# Mutational analysis of a nanobody designed against an anti-sigma factor antagonist

The target was an anti-sigma factor antagonist from Actinomycetes.

Target sequence: MSPLNIVTQNTSTGPVLQIVGDLDYFTAPELRESASELTLRTGQLLVMDLAGLEFCDSSGINALLGVRSVARAHSADTALAAVPANLLRILRIAGLDHVFTFLPHA

Starting nanobody, numbered sequentially along the chain: QVQLQESGGGLVQAGGSLRLSCAASERTSSIRVVGWFRQAPGREREFLAQIYLKYGITYYAESVKDRTTISRDNAKNTVYLEMNNLNADDTGIYFCAAGRGYPLRGPDDYDYWGQGTQVTVSS

Backbone model:
Amino acid sequence: MSPLNIVTQNTSTGPVLQIVGDLDYFTAPELRESASELTLRTGQLLVMDLAGLEFCDSSGINALLGVRSVARAHSADTALAAVPANLLRILRIAGLDHVFTFLPHA
Amino acid sequence: QVQLQESGGGLVQAGGSLRLSCAASERTSSIRVVGWFRQAPGREREFLAQIYLKYGITYYAESVKDRTTISRDNAKNTVYLEMNNLNADDTGIYFCAAGRGYPLRGPDDYDYWGQGTQVTVSS
């Protein structure tokens, strides 16, 4: 069983990916595949819900950016919801805090 | 150089409602969220509500969510706060604030602030 679990939900503003567990070099492909299978429409907001995220390294951050690239290819935007404080700090240091919309929760 | 201007404050009777407006001097891409805060004398600023302008997604403080509505009119660059069933504890200065939408909902997550509008609830 993968240490990463992804659940997809749909809302009025767009899809939500619930990302639970460890997001790293070994699990990042699972997130990228889940994103590639989404039906995205122009103007939607794809939310990546990180409330259950237990671990995220640089490969994990790159995977989040990869999901953003998928959304942008469909003229959709992305948001990160419930970002753990340590990850938010890393995103700010890396200058990525202006790349995503941030939500307190999904 | 975004300027925010609150309006609609004043004296309200207990049990009544407030209806505040926050007008922005311009629309910029650096403003993704508008929030409302209030400050009673001698207390810290308290988050009330926020709205994400593009998608209309709203968040409310638990203490006020049952009687509060935040909304927007993007064509007028204006955000509104409605709060019903007011009591004396609702007295204070109400501020609107705008920012990029950091998730913490604290004052430090907002880059631009209005001057505030006084709301006084008479008992």
């Amino acid at each position: 069983m993968s240490p990463l679990n992804i659940v997809t939900q749909n809302t009025s503003t767009g899809p939500v990916l619930q990302i639970v567990g460890d997001l790293d070099y070994f699990t990042a492909p699972e997130l990228r595949e889940s994103a590639s299978e989404l039906t995205l429409r122009t103007g939607q907001l794809l939310v990546m819900d990180l409330a259950g995220l237990e671990f995220c390294d640089s490969s994990g951050i790159n995977a989040l950016l990869g999901v953003r690239s998928v959304a942008r290819a469909h003229s959709a935007d992305t948001a990160l919801a419930a970002v753990p404080a340590n990850l938010l700090r890393i995103l700010r240091i890396a200058g990525l805090d202006h790349v995503f919309t941030f939500l307190p929760h999904a | 150089q975004v300027q925010l201007q609150e309006s609609g404050g004043g004296l309200v009777q207990a049990g009544g409602s407030l209806r505040l407006s926050c007008a922005a001097s311009e629309r910029t891409s650096s403003i993704r969220v508008v929030g409302w805060f209030r400050q009673a004398p001698g207390r810290e600023r308290e988050f009330l509500a926020q709205i994400y302008l593009k998608y209309g997604i709203t968040y409310y403080a638990e203490s006020v969510k049952d009687r509060t509505t935040i909304s927007r009119d993007n064509a007028k660059n204006t955000v509104y706060l409605e709060m019903n069933n007011l009591n004396a504890d609702d007295t204070g200065i109400y501020f609107c604030a705008a920012g990029r939408g950091y998730p913490l909902r604290g004052p430090d997550d907002y880059d631009y602030w209005g001057q505030g509008t006084q709301v006084t609830v008479s008992s």

All structures and changes in binding described here were computed, and none was measured experimentally.

1. Tyr59Arg, Tyr102Glu and Pro103Phe greatly reduced predicted binding relative to the starting nanobody, which remained the baseline. Binder Tyr59, in CDR2, had rested on the target's Leu103–His105 stretch and hydrogen-bonded to the His105 backbone. In CDR3, Tyr102 had contacted target Arg92 and Asp97, while Pro103 lay against target Leu88 and Phe102. The variant could not be placed reliably, although repulsion between the new glutamate and Asp97 was one plausible cost.

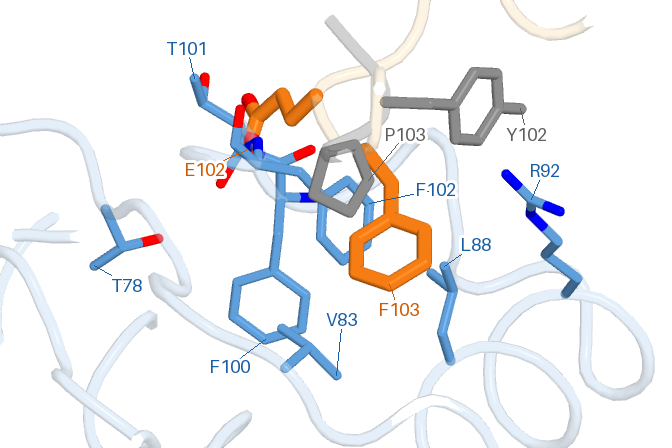
Tyr102Glu and Pro103Phe laid onto the baseline pose near target Leu88, Arg92 and Phe102, with old side chains gray, new ones orange and target residues blue. Throughout, dashed lines are the polar contacts of just the one model drawn; some don't hold up in repeat predictions, and the text doesn't count them.

2. A design carrying Tyr52Glu, Tyr55His and Tyr102Glu underperformed in silico and had no dependable pose. Binder Tyr52 had covered target Thr101 and Leu103 and bonded to the backbone between them, while binder Tyr55 had met target Leu45 and hydrogen-bonded to Asp77. Glutamate probably made a poor substitute for an aromatic ring over this uncharged stretch of strand.

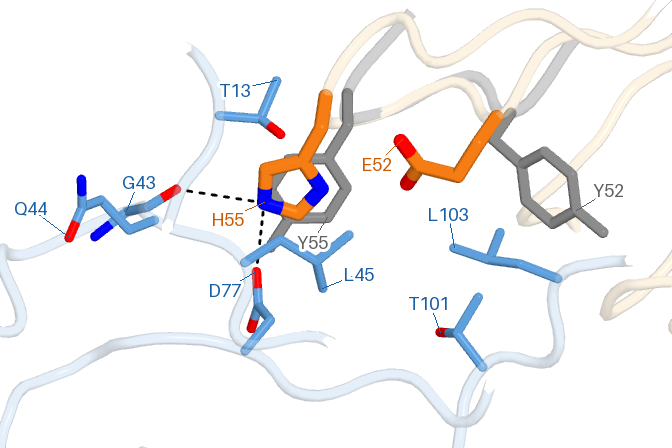
Tyr55His and Tyr52Glu with target Leu45, Asp77, Thr101 and Leu103.

3. Arg32Lys, Arg100Leu and Gly101Asp were together expected to reduce affinity. Arg32, in CDR1, had hydrogen-bonded to the target backbone at His98 and Phe100, whereas lysine, which lacks the branched guanidinium group, found no lasting partner. Neither did binder Leu100. The new Asp101 bonded to target His98, but binder Pro103 lost its packing and Tyr102 its bond to target Asp97.

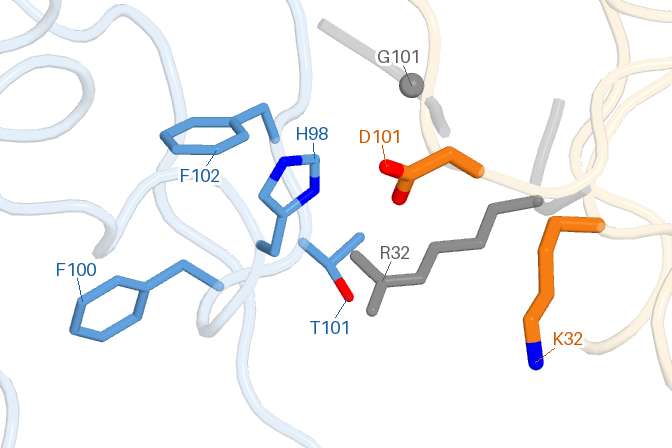
Arg32Lys and Gly101Asp beside target His98, Phe100 and Phe102.

4. With Tyr55Phe, Gly101Pro and Tyr102Ser, predicted binding fell sharply. No reliable complex emerged, so the causes could only be inferred. Phenylalanine lacked the hydroxyl suited to target Asp77, serine offered little surface to target Arg92, and proline may have restricted the CDR3 backbone.

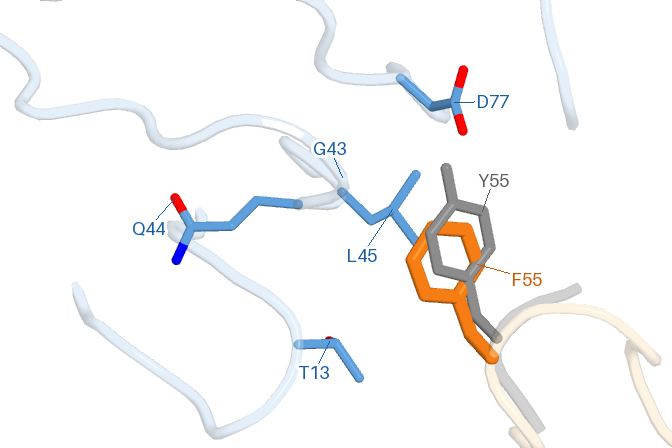
Tyr55Phe near target Thr13, Leu45 and Asp77.

5. The Lys54Arg and Tyr59His pair underperformed markedly in silico, leaving the binding mode uncertain. Binder Lys54 had formed a salt bridge with target Asp77. Since arginine preserved that charge and histidine preserved a ring at position 59, the result suggested that size or geometry mattered at one or both sites.

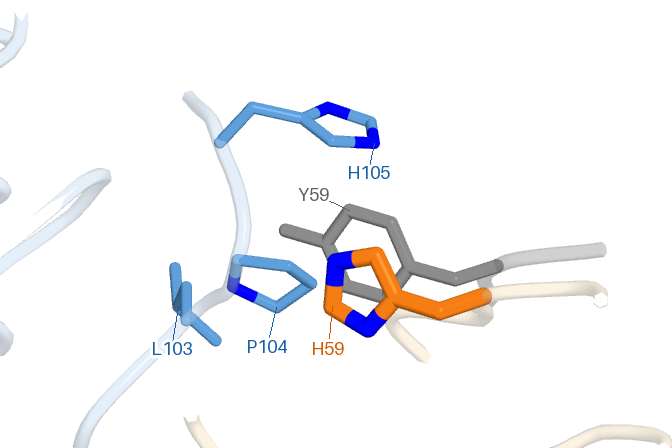
Tyr59His against target Leu103, Pro104 and His105.

6. Combining Tyr55Arg with Tyr59Ser strongly reduced predicted binding. Arginine could in principle pair with target Asp77, but no convincing pose supported this. The mutations removed the CDR2 rings that had covered target Leu45 and Pro104, probably sacrificing nonpolar contact.

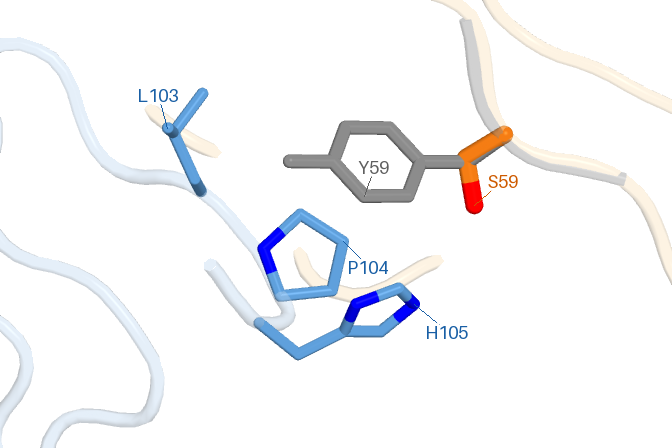
Tyr59Ser laid onto the baseline pose beside target Leu103, Pro104 and His105.

7. Gln50Val, Tyr59Asp and Arg105Lys were expected to reduce affinity substantially. All three original side chains had approached target Pro104, although Gln50 only grazed it. The variant's position was unresolved, but a short, charged aspartate seemed ill suited to a proline ring, which often stacks against aromatic faces.

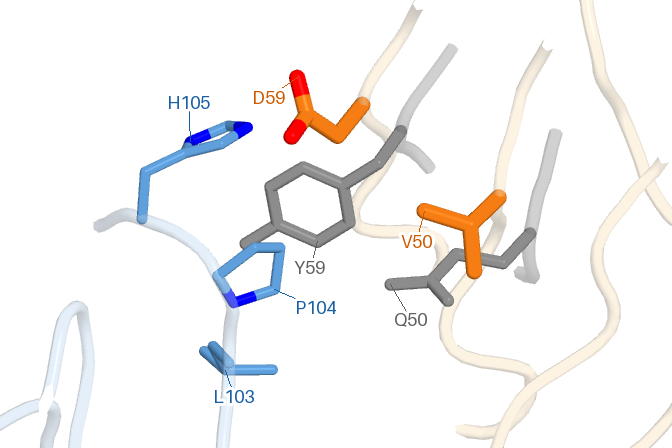
Tyr59Asp and Gln50Val around target Leu103, Pro104 and His105.

8. The design bearing Tyr55Leu, Ile57Leu and Tyr59Asp fell far below the baseline in silico and lacked a credible pose. Binder Ile57 had only brushed target Thr13, Leu45 and Leu103, so loss of the tyrosines' packing and hydrogen bonds was the likelier explanation.

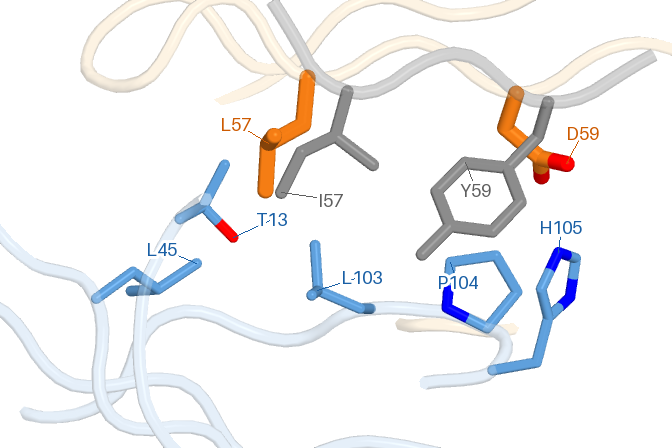
Tyr59Asp and Ile57Leu with target Thr13, Leu45, Leu103 and Pro104.

9. Introducing Tyr102Arg and Leu104Phe greatly reduced predicted binding, and no trustworthy complex resulted. The original residues had faced a helical part of the target, Tyr102 at Arg92 and Asp97, and Leu104 at Leu88. Arginine may have been repelled by Arg92, or phenylalanine may have crowded Leu88.

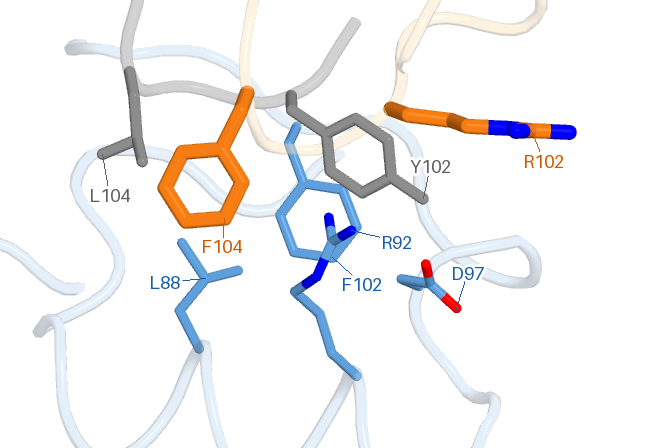
Tyr102Arg and Leu104Phe facing target Leu88, Arg92 and Asp97.

10. Gly101Asn, Leu104Gly and Arg105Glu improved predicted binding, and all three entered the baseline. Where glycine had scarcely reached target Phe102, Asn101 hydrogen-bonded to the target backbone at Asp97, Phe100 and Phe102. An amide can both donate and accept hydrogen bonds, which suits exposed main chain. This gain apparently outweighed the lost contacts of binder Leu104 with target Leu88 and binder Tyr102 with target Asp97, as well as the lighter contact of Glu105 with target Pro104.

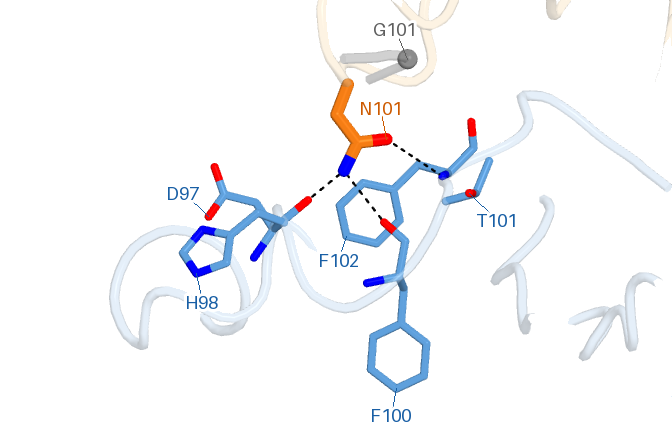
Gly101Asn among target Asp97, Phe100 and Phe102.

11. Val33Ile, Asn101Gly and Asp111Leu underperformed the new baseline in silico. The restored glycine only skimmed target Phe102 and Leu103, and a new bond from binder Arg100 to target His98 did not compensate. Binder positions 33 and 111 made no persistent target contact before or after, which pointed to the loss of asparagine without isolating it.

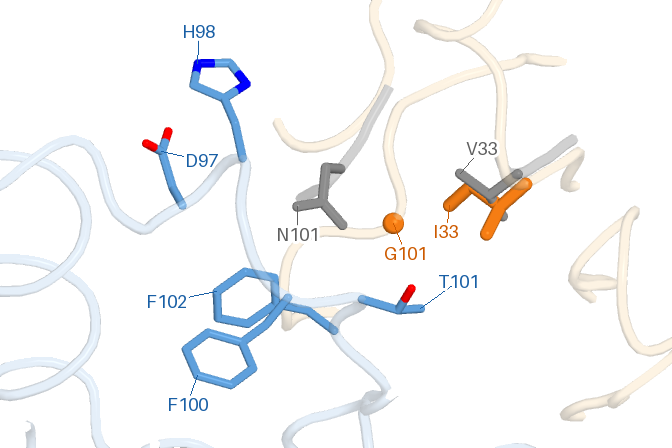
Asn101Gly and Val33Ile with target Asp97, Phe100 and Phe102.

12. After Arg32Gln, Tyr59Thr and Pro103Ser, predicted binding was much reduced and the pose was indeterminate. Binder Arg32 had touched the target only lightly in this baseline. The larger cost probably came from placing small polar residues where rings had covered target Pro104, Leu88 and Phe102.

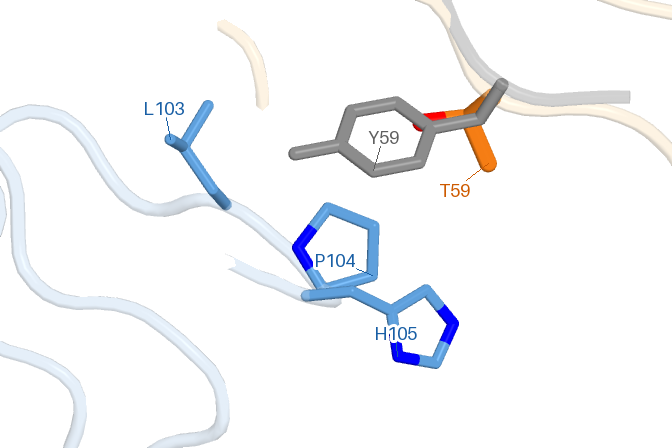
Tyr59Thr beside target Leu103, Pro104 and His105.

13. Asn101Ser, Tyr102Leu and Pro103Ser were expected to lower affinity. Ser101, shorter than asparagine, did not reproduce its bonds to the target backbone. Binder Leu102 gave up the tyrosine's contact with target Arg92, and Ser103 retained target Phe102 as a partner but lost Leu88.

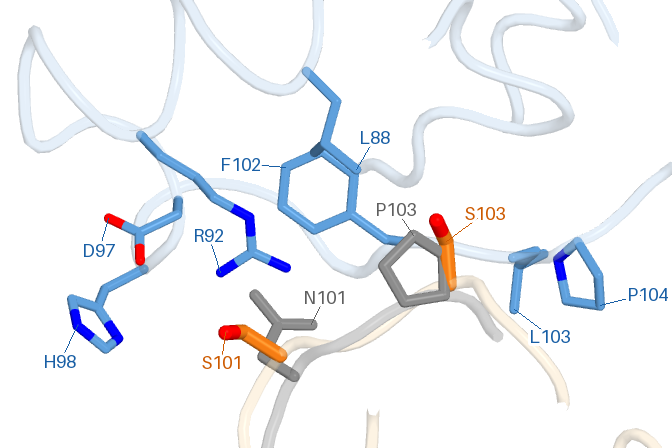
Asn101Ser and Pro103Ser near target Leu88, Asp97 and Phe102.

14. The Arg100Trp and Tyr102Ala design outperformed the baseline by a wide margin in silico and replaced it. Direct contacts explained little, since Trp100 only grazed target Asp97 and His98, and Ala102 only grazed target Phe102 and Pro104. Elsewhere, binder Asp109 formed a salt bridge with target Arg92, and binder Arg32 and Gln50 settled against target Thr101 and Pro104, respectively, although Tyr59 lost its hydrogen bond. Redistributing bulk within CDR3 may have allowed a better overall fit.

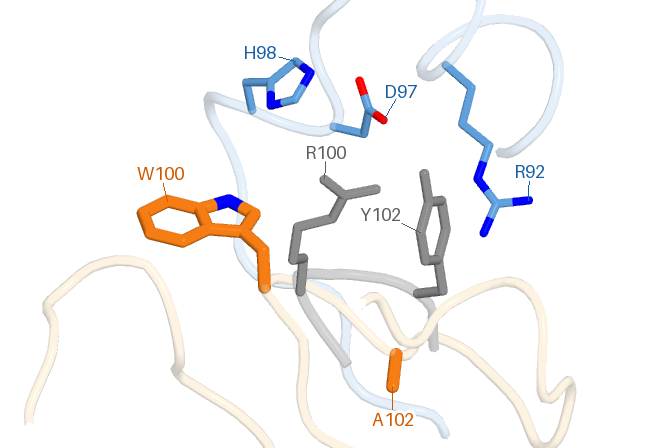
Tyr102Ala and Arg100Trp with target Arg92, Asp97 and His98.

15. Asn101Trp with Pro103Tyr severely reduced predicted binding and gave no reliable placement. In the baseline, Asn101 had fitted against target Thr101 and Phe102 while bonding to the backbone, with Pro103 alongside on target Leu88 and Phe102. Large aromatic groups probably exceeded the space at one or both positions.

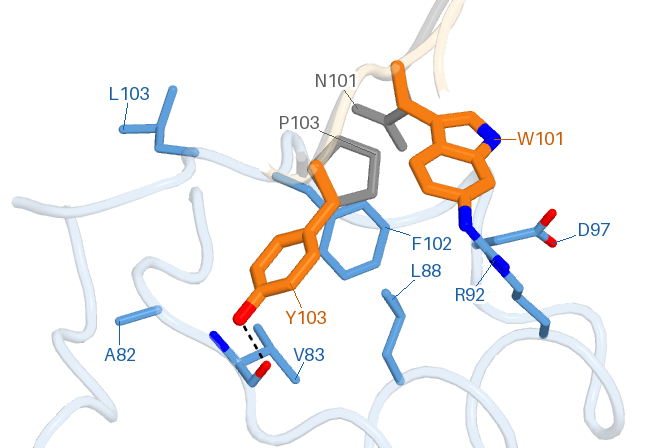
Asn101Trp and Pro103Tyr near target Leu88, Asp97 and Phe102.

16. For Ile57Lys, Trp100Arg and Asn101Gly, a large loss of affinity was predicted. Lysine surrendered the isoleucine's packing against target Leu103, and glycine again lacked the asparagine's hydrogen bonds. Binder Arg100 leaned on target His98 and Tyr59 regained its bond to target His105, but these gains were evidently insufficient.

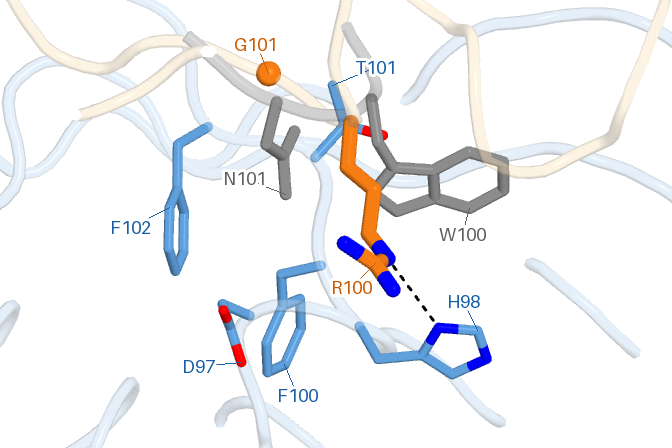
Asn101Gly and Trp100Arg beside target Asp97, His98 and Phe102.

17. Tyr52Ile, Pro103Ala and Tyr110Phe were expected to enhance affinity and were carried forward. Ile52 kept contact with target Leu103 without the tyrosine's backbone bond, Ala103 still met target Leu88 and Phe102, and Phe110 had no stable target partner. Binder Arg32 exchanged target Thr101 for a bond to the Phe100 backbone, Tyr59 bonded to target His105, and Trp100 pressed against target Asp97, while Gln50 lost its packing. Smaller nonpolar residues thus seemed adequate at positions 52 and 103.

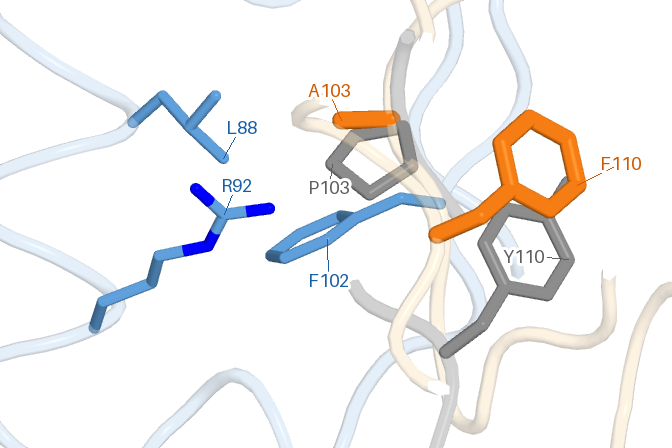
Pro103Ala and Tyr110Phe with target Leu88, Arg92 and Phe102.

18. A design with Arg32Leu, Tyr55Phe and Gly104Ile underperformed heavily in silico. Phe55 lay against target Thr13, Gln44, Leu45 and Asp77 but no longer hydrogen-bonded to the aspartate. Leu32 lost the arginine's bond to target Phe100, and Ile104 made only glancing contacts. Binder Asn101, Trp100 and Ala103 also lost interactions, suggesting a wider disturbance that added packing and a regained salt bridge to target Arg92 could not offset.

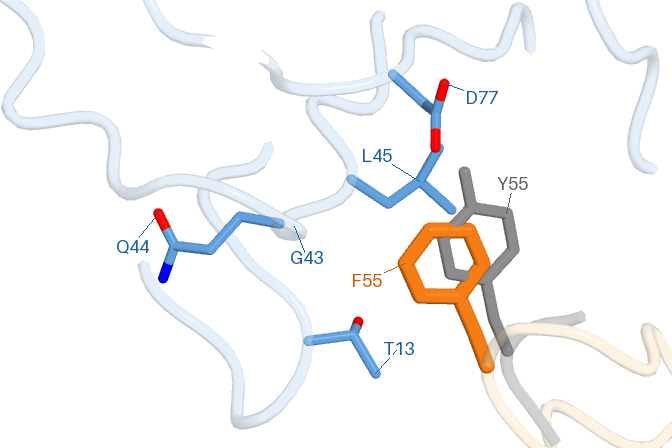
Tyr55Phe among target Thr13, Gln44, Leu45 and Asp77.

19. Tyr59His and Asn101Leu greatly reduced predicted binding, leaving no well-defined complex. Leucine resembles asparagine in size, but its side chain cannot hydrogen-bond to the target backbone. Histidine may also have fallen short of the tyrosine's reach across target Pro104 and His105.

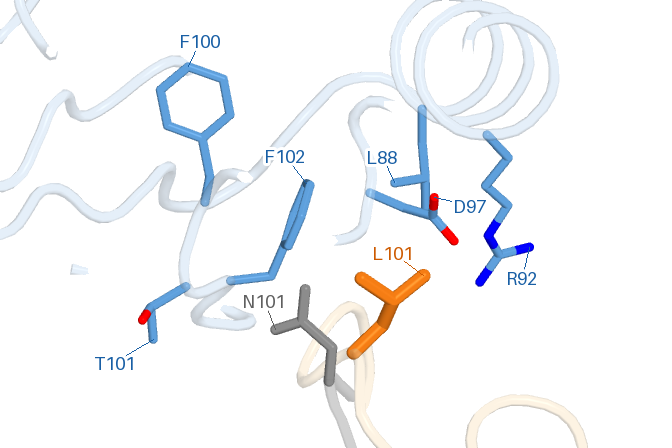
Asn101Leu near target Asp97, Phe100, Thr101 and Phe102.

Design 17 was the best overall and far outperformed the starting nanobody in silico. It carried Tyr52Ile, Arg100Trp, Gly101Asn, Tyr102Ala, Pro103Ala, Leu104Gly, Arg105Glu and Tyr110Phe, and its interface was modelled with confidence.

Final sequence: QVQLQESGGGLVQAGGSLRLSCAASERTSSIRVVGWFRQAPGREREFLAQIILKYGITYYAESVKDRTTISRDNAKNTVYLEMNNLNADDTGIYFCAAGWNAAGEGPDDFDYWGQGTQVTVSS

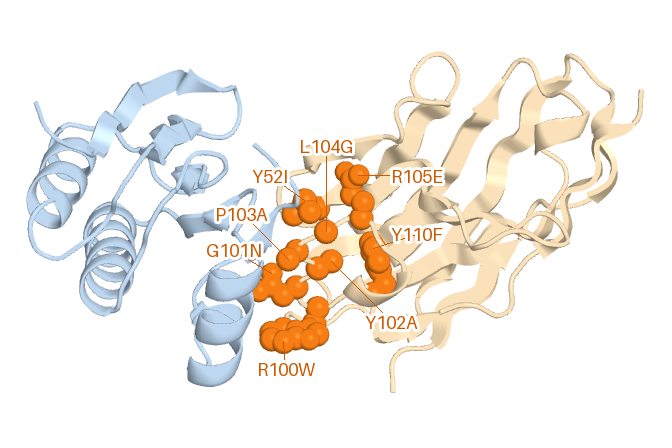
The whole final complex, with the target pale blue, the binder pale orange and side chains that differ from the start shown as orange spheres.

Because mutations were always made in groups, the preferences of individual positions remained inferences. The predictions favored a binder that hydrogen-bonded to the target's exposed backbone between Asp97 and His105 while covering the neighboring nonpolar side chains. Asparagine at binder position 101 appeared central, supported by arginine at 32. In CDR2, they favored tyrosine at 59 over target Pro104 and His105, and Lys54 and Tyr55 as charged and hydrogen-bonding partners for target Asp77. Modest nonpolar residues sufficed at binder position 52, against target Leu103, and at binder position 103, against target Leu88 and Phe102. The preferred CDR3 also placed Trp100 against target Asp97 and His98, small residues at 102 and 104, and Glu105 against target Pro104, with a hydrogen bond to His105 in the final model.

The predictions disfavored every design that replaced binder Arg32, Tyr55, Tyr59 or Asn101, even with a similar residue, as well as those with serine or a bulky aromatic at binder position 103. Overall, they favored keeping those hydrogen-bonding side chains intact and the CDR3 residues immediately after Asn101 small.